# Mutating a nanobody against a bacterial DUF4143 domain-containing protein

Target, a bacterial DUF4143 domain-containing protein (possibly one domain of it): MASSKYYFFDVGVVSSLQGREFRTGTPEFGEAFETYFMHELTSYSDYVSGEPLSYWRSTTGFEVDFIIGDHTAVEVKAKENISPQDIKSLQALAEEKKLKRYLCVSLEPRLRRFGGVTVLPFREFLDALRNGEYA

Starting nanobody, numbered sequentially along the chain: QVQLQESGGGLVQPGGSLRLSCAASGRISGIRTVSWFRQAPGKEREFVAVAAWSSGSTFYADSVQGRFTVSRDDAKNTVYLQMNSLKPEDTAVYYCAIIKEEPSHTLRQYWGQGTQVTVSA

Backbone model:
Amino acid sequence: MASSKYYFFDVGVVSSLQGREFRTGTPEFGEAFETYFMHELTSYSDYVSGEPLSYWRSTTGFEVDFIIGDHTAVEVKAKENISPQDIKSLQALAEEKKLKRYLCVSLEPRLRRFGGVTVLPFREFLDALRNGEYA
Amino acid sequence: QVQLQESGGGLVQPGGSLRLSCAASGRISGIRTVSWFRQAPGKEREFVAVAAWSSGSTFYADSVQGRFTVSRDDAKNTVYLQMNSLKPEDTAVYYCAIIKEEPSHTLRQYWGQGTQVTVSA
Repeated sequence: MASSKYYFFDVGVVSSLQGREFRTGTPEFGEAFETYFMHELTSYSDYVSGEPLSYWRSTTGFEVDFIIGDHTAVEVKAKENISPQDIKSLQALAEEKKLKRYLCVSLEPRLRRFGGVTVLPFREFLDALRNGEYA
Repeated sequence: QVQLQESGGGLVQPGGSLRLSCAASGRISGIRTVSWFRQAPGKEREFVAVAAWSSGSTFYADSVQGRFTVSRDDAKNTVYLQMNSLKPEDTAVYYCAIIKEEPSHTLRQYWGQGTQVTVSA
């Protein structure tokens, strides 16, 4: 069977996530948002870049959900205010100095840098990914 | 390898119900998500529902909220989509998908072959 050549920046999913975030602000939204990104990144890996998508776990229990190829770590947090605790795993991975960039994708409205990690808005991340800026 | 097989599609009248099944076989450890998508003729594939595997949290597209429910039977490695109050607009091929961890620490997406749902008088 030919695999689907489907890029998902699925407008229906994005609209639904945005609508529910404004209505409820619930833990269920946060998990759905992060689960949506897992599908988007996996589809990007399969249909655009051809690079593997991986995860990272340290022996001390830190986990970073996504590593794109061998160059970009990504953590997704459906929060409007990212704290140091939210990025501790990314910072632990960044101490190994093996990747080009360490990104926390968030609901914050503006890009900012925080201890070797770039915290950036969801839409800015998707635009950059779509444009091949993280190769 | 993981194989997903959907079943339970068919022809149903408006207002009727169907329950779709998605049976997973092979190396099924490490599932992160289970999702349902659908594709109507001449349209792009669209999101229907997702469940986070470990927490069980679910999320539905607005067009199906309150009518469709995802559930699972871990003993059978099967995920269900209960579809109630079906409308002609729900006519589509329905696909299940999972994302799982592989032993190589990669994340892989697996799709079923699809099952046809037709809602017409």

Every structure and outcome described here was predicted by computer, and none was measured.

## T33→D

The CDR1 mutation T33→D ranked worse than the starting design. The nanobody's threonine had rested against target T35 and hydrogen-bonded to target H39, both helical residues. Aspartate removed the methyl group and added a charge, but the variant could not be placed reliably on the target, so the cause remained unclear. The starting design stayed as the parent.

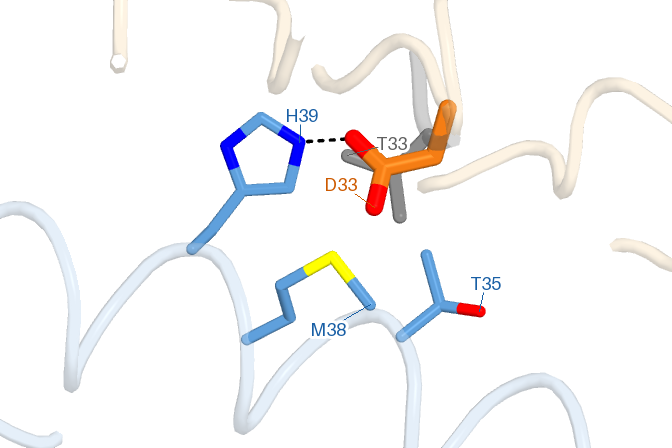
T33→D beside target T35, M38 and H39, with the old side chain in gray, the new one in orange and target residues in blue. In every panel, a dashed line is a polar contact in that particular model; some don't hold up in repeat predictions, and the text doesn't count them.

## L107→E

With L107→E in CDR3, the nanobody was predicted to bind far worse. Leucine had nestled against target L53, Y55 and F66 while its backbone hydrogen-bonded to that of L53. No dependable binding mode emerged with glutamate, probably because burying a charge in such a hydrophobic patch is costly. Leucine was kept.

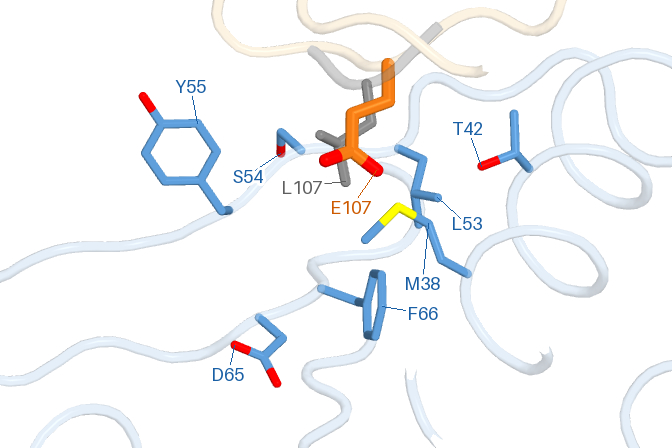
L107→E with target residues including L53, Y55 and F66.

## S35→A/Q109→R

The variant combining S35→A in CDR1 and Q109→R in CDR3 ranked better and became the parent. Alanine replaced serine's hydrogen bond to target H39 with a nonpolar contact. Glutamine had only leaned on target T42, whereas the longer, positively charged arginine kept that contact, hydrogen-bonded to H39 and S43, and formed a salt bridge with D46. In the framework, E44 met target K5, and F47 traded target V13 for Y36. The arginine's network was an appealing explanation, but the mutations came together, so neither could take the credit alone.

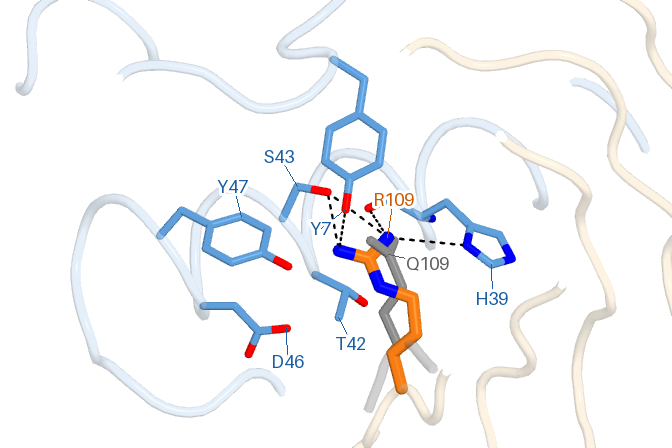
Q109→R among target residues including H39, T42, S43 and D46.

## E101→Y

E101→Y, in CDR3, ranked worse and was discarded. Glutamate had lain against target Y55 and formed a salt bridge with target R57. Tyrosine preserved the first contact but had no charge for the second. The nanobody's L107 also lost touch with Y55, and its D62 lost a hydrogen bond to target S16. An aromatic ring seemed a poor substitute for an acid beside R57.

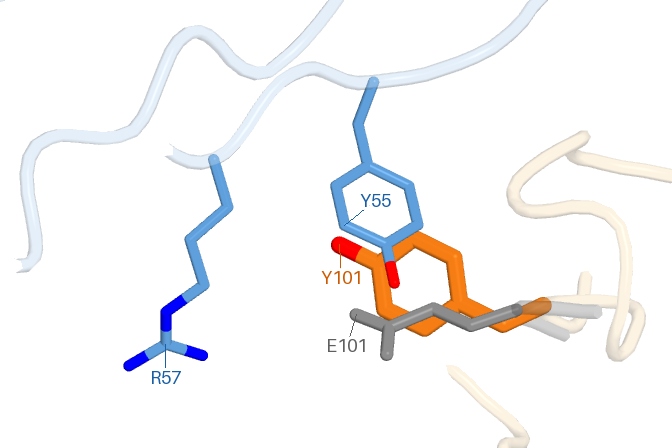
E101→Y next to target Y55 and R57.

## A52→L

Enlarging a CDR2 side chain with A52→L gave a variant predicted to bind better. Alanine had touched only target E31, while leucine also reached T35, about a helical turn away. The nanobody's F59 gained contact with E31 too, although its T33 no longer rested on T35 and M38, nor its A35 on H39. Leucine probably filled space that alanine had left open against the helix. This variant became the parent.

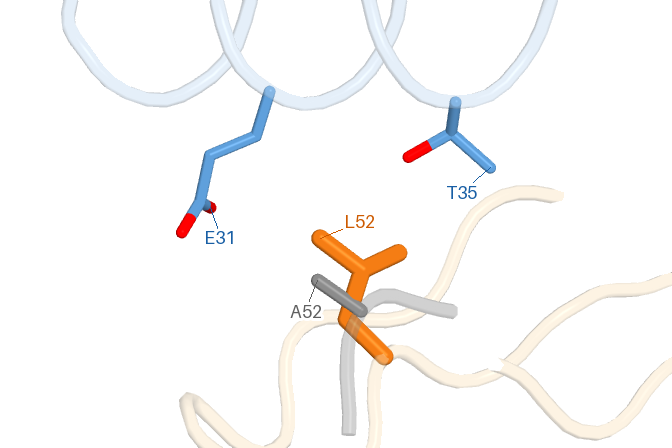
A52→L against target E31 and T35.

## R109→P

The CDR3 mutation R109→P ranked far worse. In the parent, arginine lay against target T42 and S43, hydrogen-bonded to S43 and paired with D46. Proline lacks both the reach and the charge for this, and it constrains the backbone. The variant had no trustworthy placement on the target and was dropped.

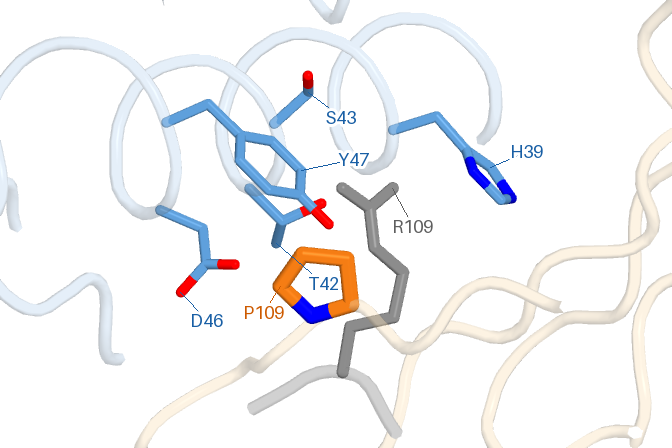
R109→P near target residues including T42, S43 and D46.

## R109→S

R109→S was also predicted to bind far worse than the parent, and again no reliable complex was obtained. Serine is polar and imposes none of proline's backbone restrictions, but it is short and neutral. This suggested that losing arginine's contacts with target T42, S43 and D46 was damaging in itself. Arginine stayed.

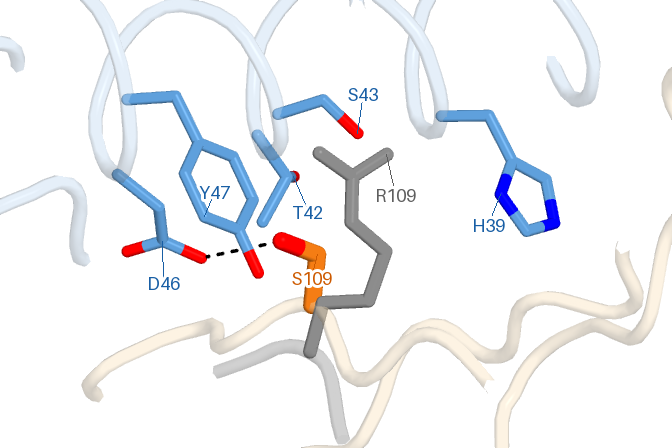
R109→S near target residues including T42, S43 and D46.

## L52→R/I99→V

Together, L52→R in CDR2 and I99→V in CDR3 ranked far worse. Arginine still touched target E31 and made a salt bridge with E34, but gave up leucine's contact with T35. Valine, one carbon smaller than isoleucine, still met target M38, H39 and T42. Smaller contacts came and went elsewhere, including the loss of the one between the nanobody's F59 and E31. Looser hydrophobic packing at either position might have been responsible, but the effects could not be separated. A new salt bridge had not guaranteed a better design, and both mutations were discarded.

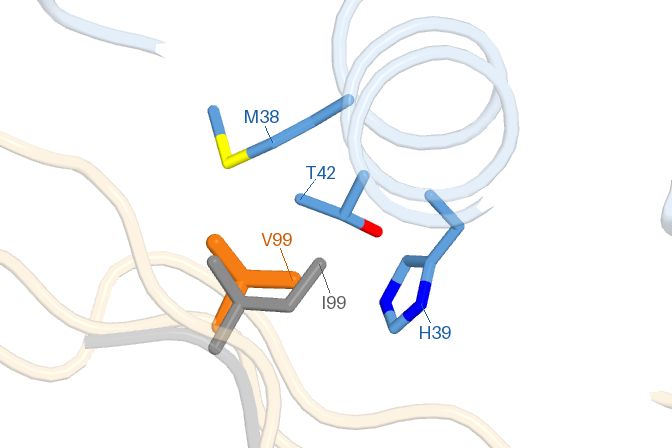
I99→V facing target M38, H39 and T42.

## I99→P

On its own, I99→P left the nanobody predicted to bind far worse. Isoleucine had covered target M38, H39 and T42, and with proline no convincing binding mode was found. Proline may have covered this surface poorly or distorted the base of CDR3. The parent was unchanged.

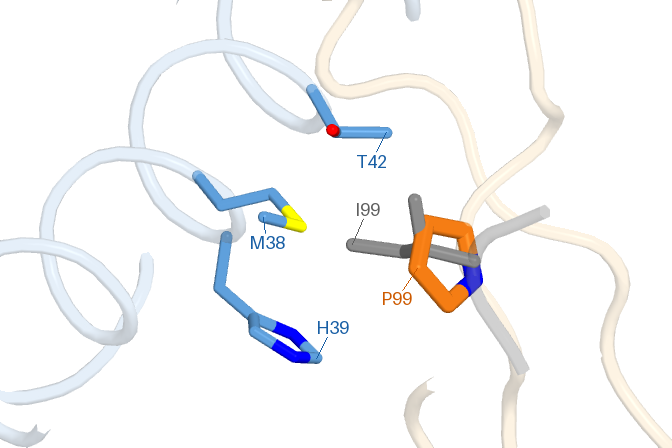
I99→P with target M38, H39 and T42, the variant laid onto the parent's pose.

## V50→P

In CDR2, V50→P ranked worse. Proline touched target T35 just as valine had, but the nanobody shifted on the target. Its S57 lost a hydrogen bond to target E31, its F59 left E31 and its I99 left T42. New contacts, such as L52 with target A32, apparently did not compensate. Proline probably disturbed the backbone supporting CDR2, and valine was retained.

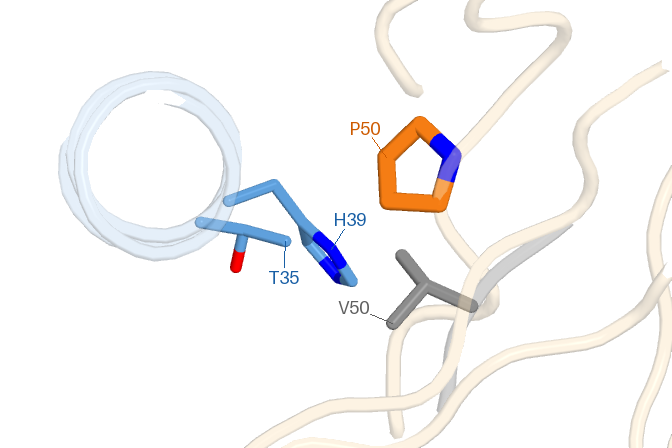
V50→P beside target T35 and H39.

## S55→A/R109→S

Pairing S55→A in CDR2 with R109→S in CDR3 produced a variant that ranked far worse. Alanine could not make the serine hydroxyl's hydrogen bond to target E31 and had no lasting contact. Residue 109 now hydrogen-bonded to target D46, but the salt bridge and the contacts with T42 and S43 were gone. The nanobody shifted, and its S57 and F59 also let go of E31. Since R109→S alone had already ranked far worse, the cost of S55→A remained unknown. Neither was kept.

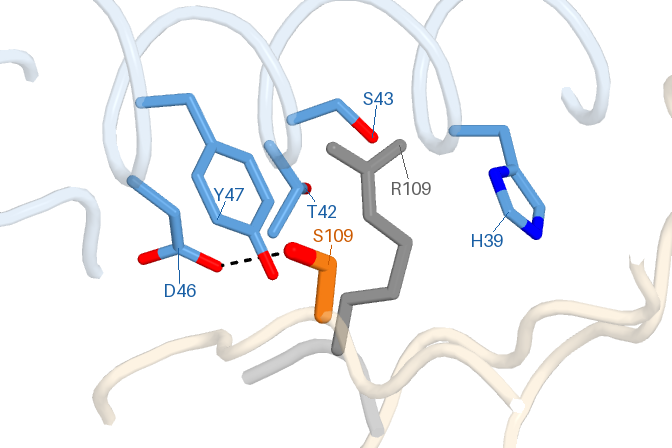
R109→S, from the double mutant, near target residues including T42, S43 and D46.

## E102→R

The CDR3 charge reversal E102→R ranked about the same as the parent. Both side chains only grazed target Y55, and the contact between the nanobody's E44 and target K5 disappeared without evident cost. Unlike its neighbor E101, this residue seemed too peripheral for its charge to matter. The parent stayed in place.

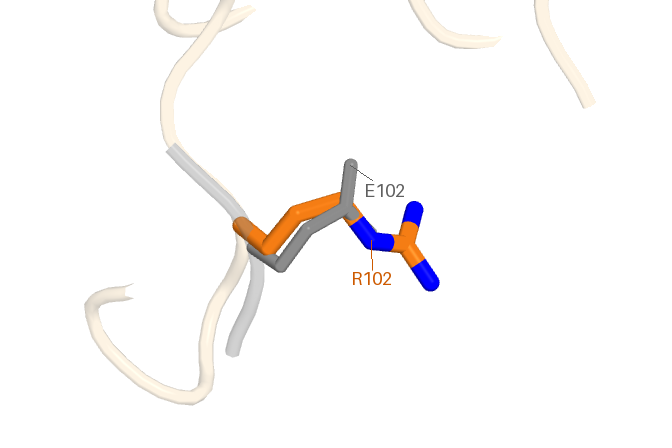
E102→R, with no target residue near enough to be drawn.

## T33→D

Made in the parent carrying S35→A/A52→L/Q109→R, the CDR1 mutation T33→D was predicted to bind better and was carried forward. Threonine had only hydrogen-bonded to target H39 here. Aspartate kept that bond and also packed against the histidine, while the nanobody's F59 gained contact with target F22.

The same mutation had ranked worse in the starting design, where threonine also rested on target T35. With L52 now covering T35, threonine may have become dispensable, although the other intervening mutations could also have mattered. A mutation's value depended on its background.

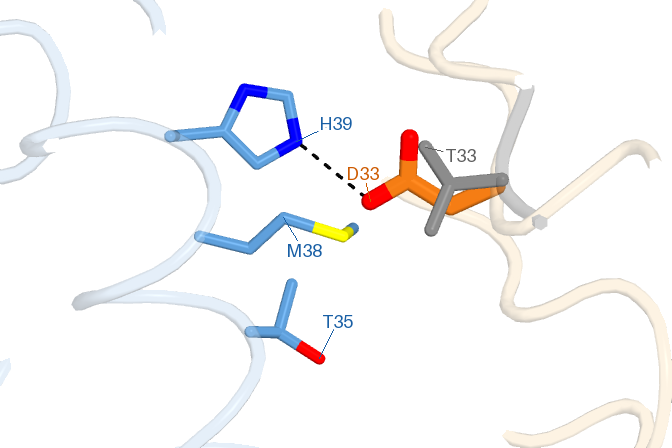
T33→D in the later parent, beside target T35, M38 and H39.

## D33→S

D33→S ranked worse than the new parent. Serine still hydrogen-bonded to target H39 but no longer packed against it. A hydrogen bond alone therefore seemed insufficient to match aspartate, whose extra reach or negative charge may have suited the histidine better in this background. Aspartate was kept.

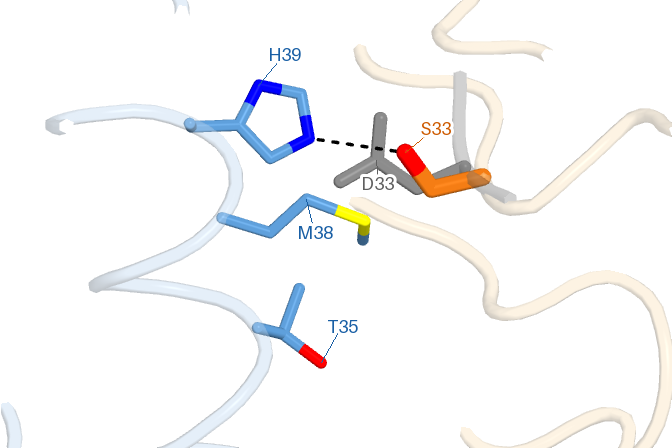
D33→S beside target T35, M38 and H39.

## R109→P

In the parent containing D33, R109→P again ranked far worse and was rejected. Arginine had been resting on target T42, hydrogen-bonding to S43 and pairing with D46, and with proline the complex could not be modelled with confidence. The gain in CDR1 had apparently not relieved the dependence on R109.

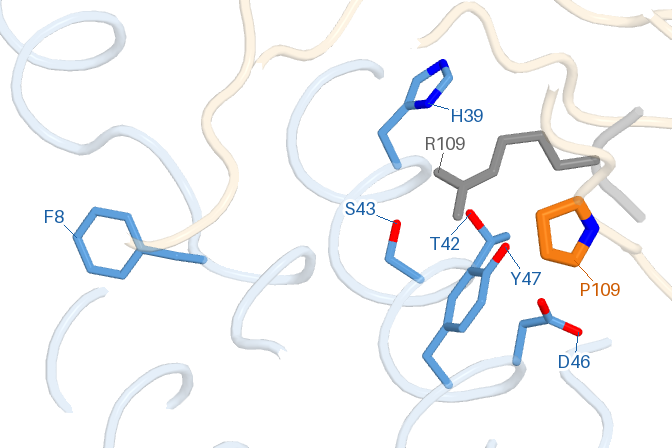
R109→P in the D33 background, near target residues including T42, S43 and D46.

## The resulting design

The best design carried T33→D/S35→A/A52→L/Q109→R. It ranked far better than the start, and its interface was predicted with confidence.

Final nanobody: QVQLQESGGGLVQPGGSLRLSCAASGRISGIRDVAWFRQAPGKEREFVAVALWSSGSTFYADSVQGRFTVSRDDAKNTVYLQMNSLKPEDTAVYYCAIIKEEPSHTLRRYWGQGTQVTVSA

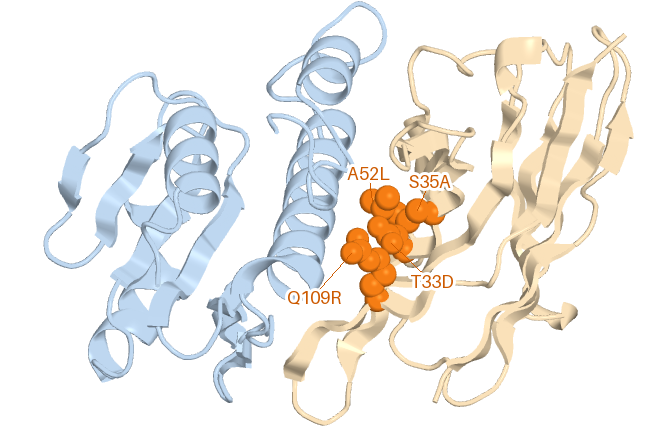
The final complex, with the target in pale blue, the nanobody in pale orange and the side chains that differ from the start as orange spheres.

## What this target wants from a binder

The predictions favored a binder that covered the target's helical face from E31 to D46. Hydrophobic side chains suited the nanobody's positions 50 (valine, on T35), 52 (leucine, on E31 and T35) and 99 (isoleucine, on M38, H39 and T42). Arginine at 109, reaching target S43 and D46, was strongly preferred to serine or proline. Aspartate at 33 suited target H39, but only once the other retained mutations were present.

Beside the helix, the predictions favored leucine at 107 for the target's L53, Y55 and F66 patch, and glutamate at 101 opposite target R57. The nanobody's S55 and S57 hydrogen-bonded to target E31, and its framework F37, F47 and W111 rested on the target's F8 and F9 loop, though none of these was tested alone.

The modelled results argued against proline at 50, 99 or 109, an acid at 107, and giving up the salt bridges at 101 and 109. Reversing the charge at the peripheral position 102 offered no predicted gain.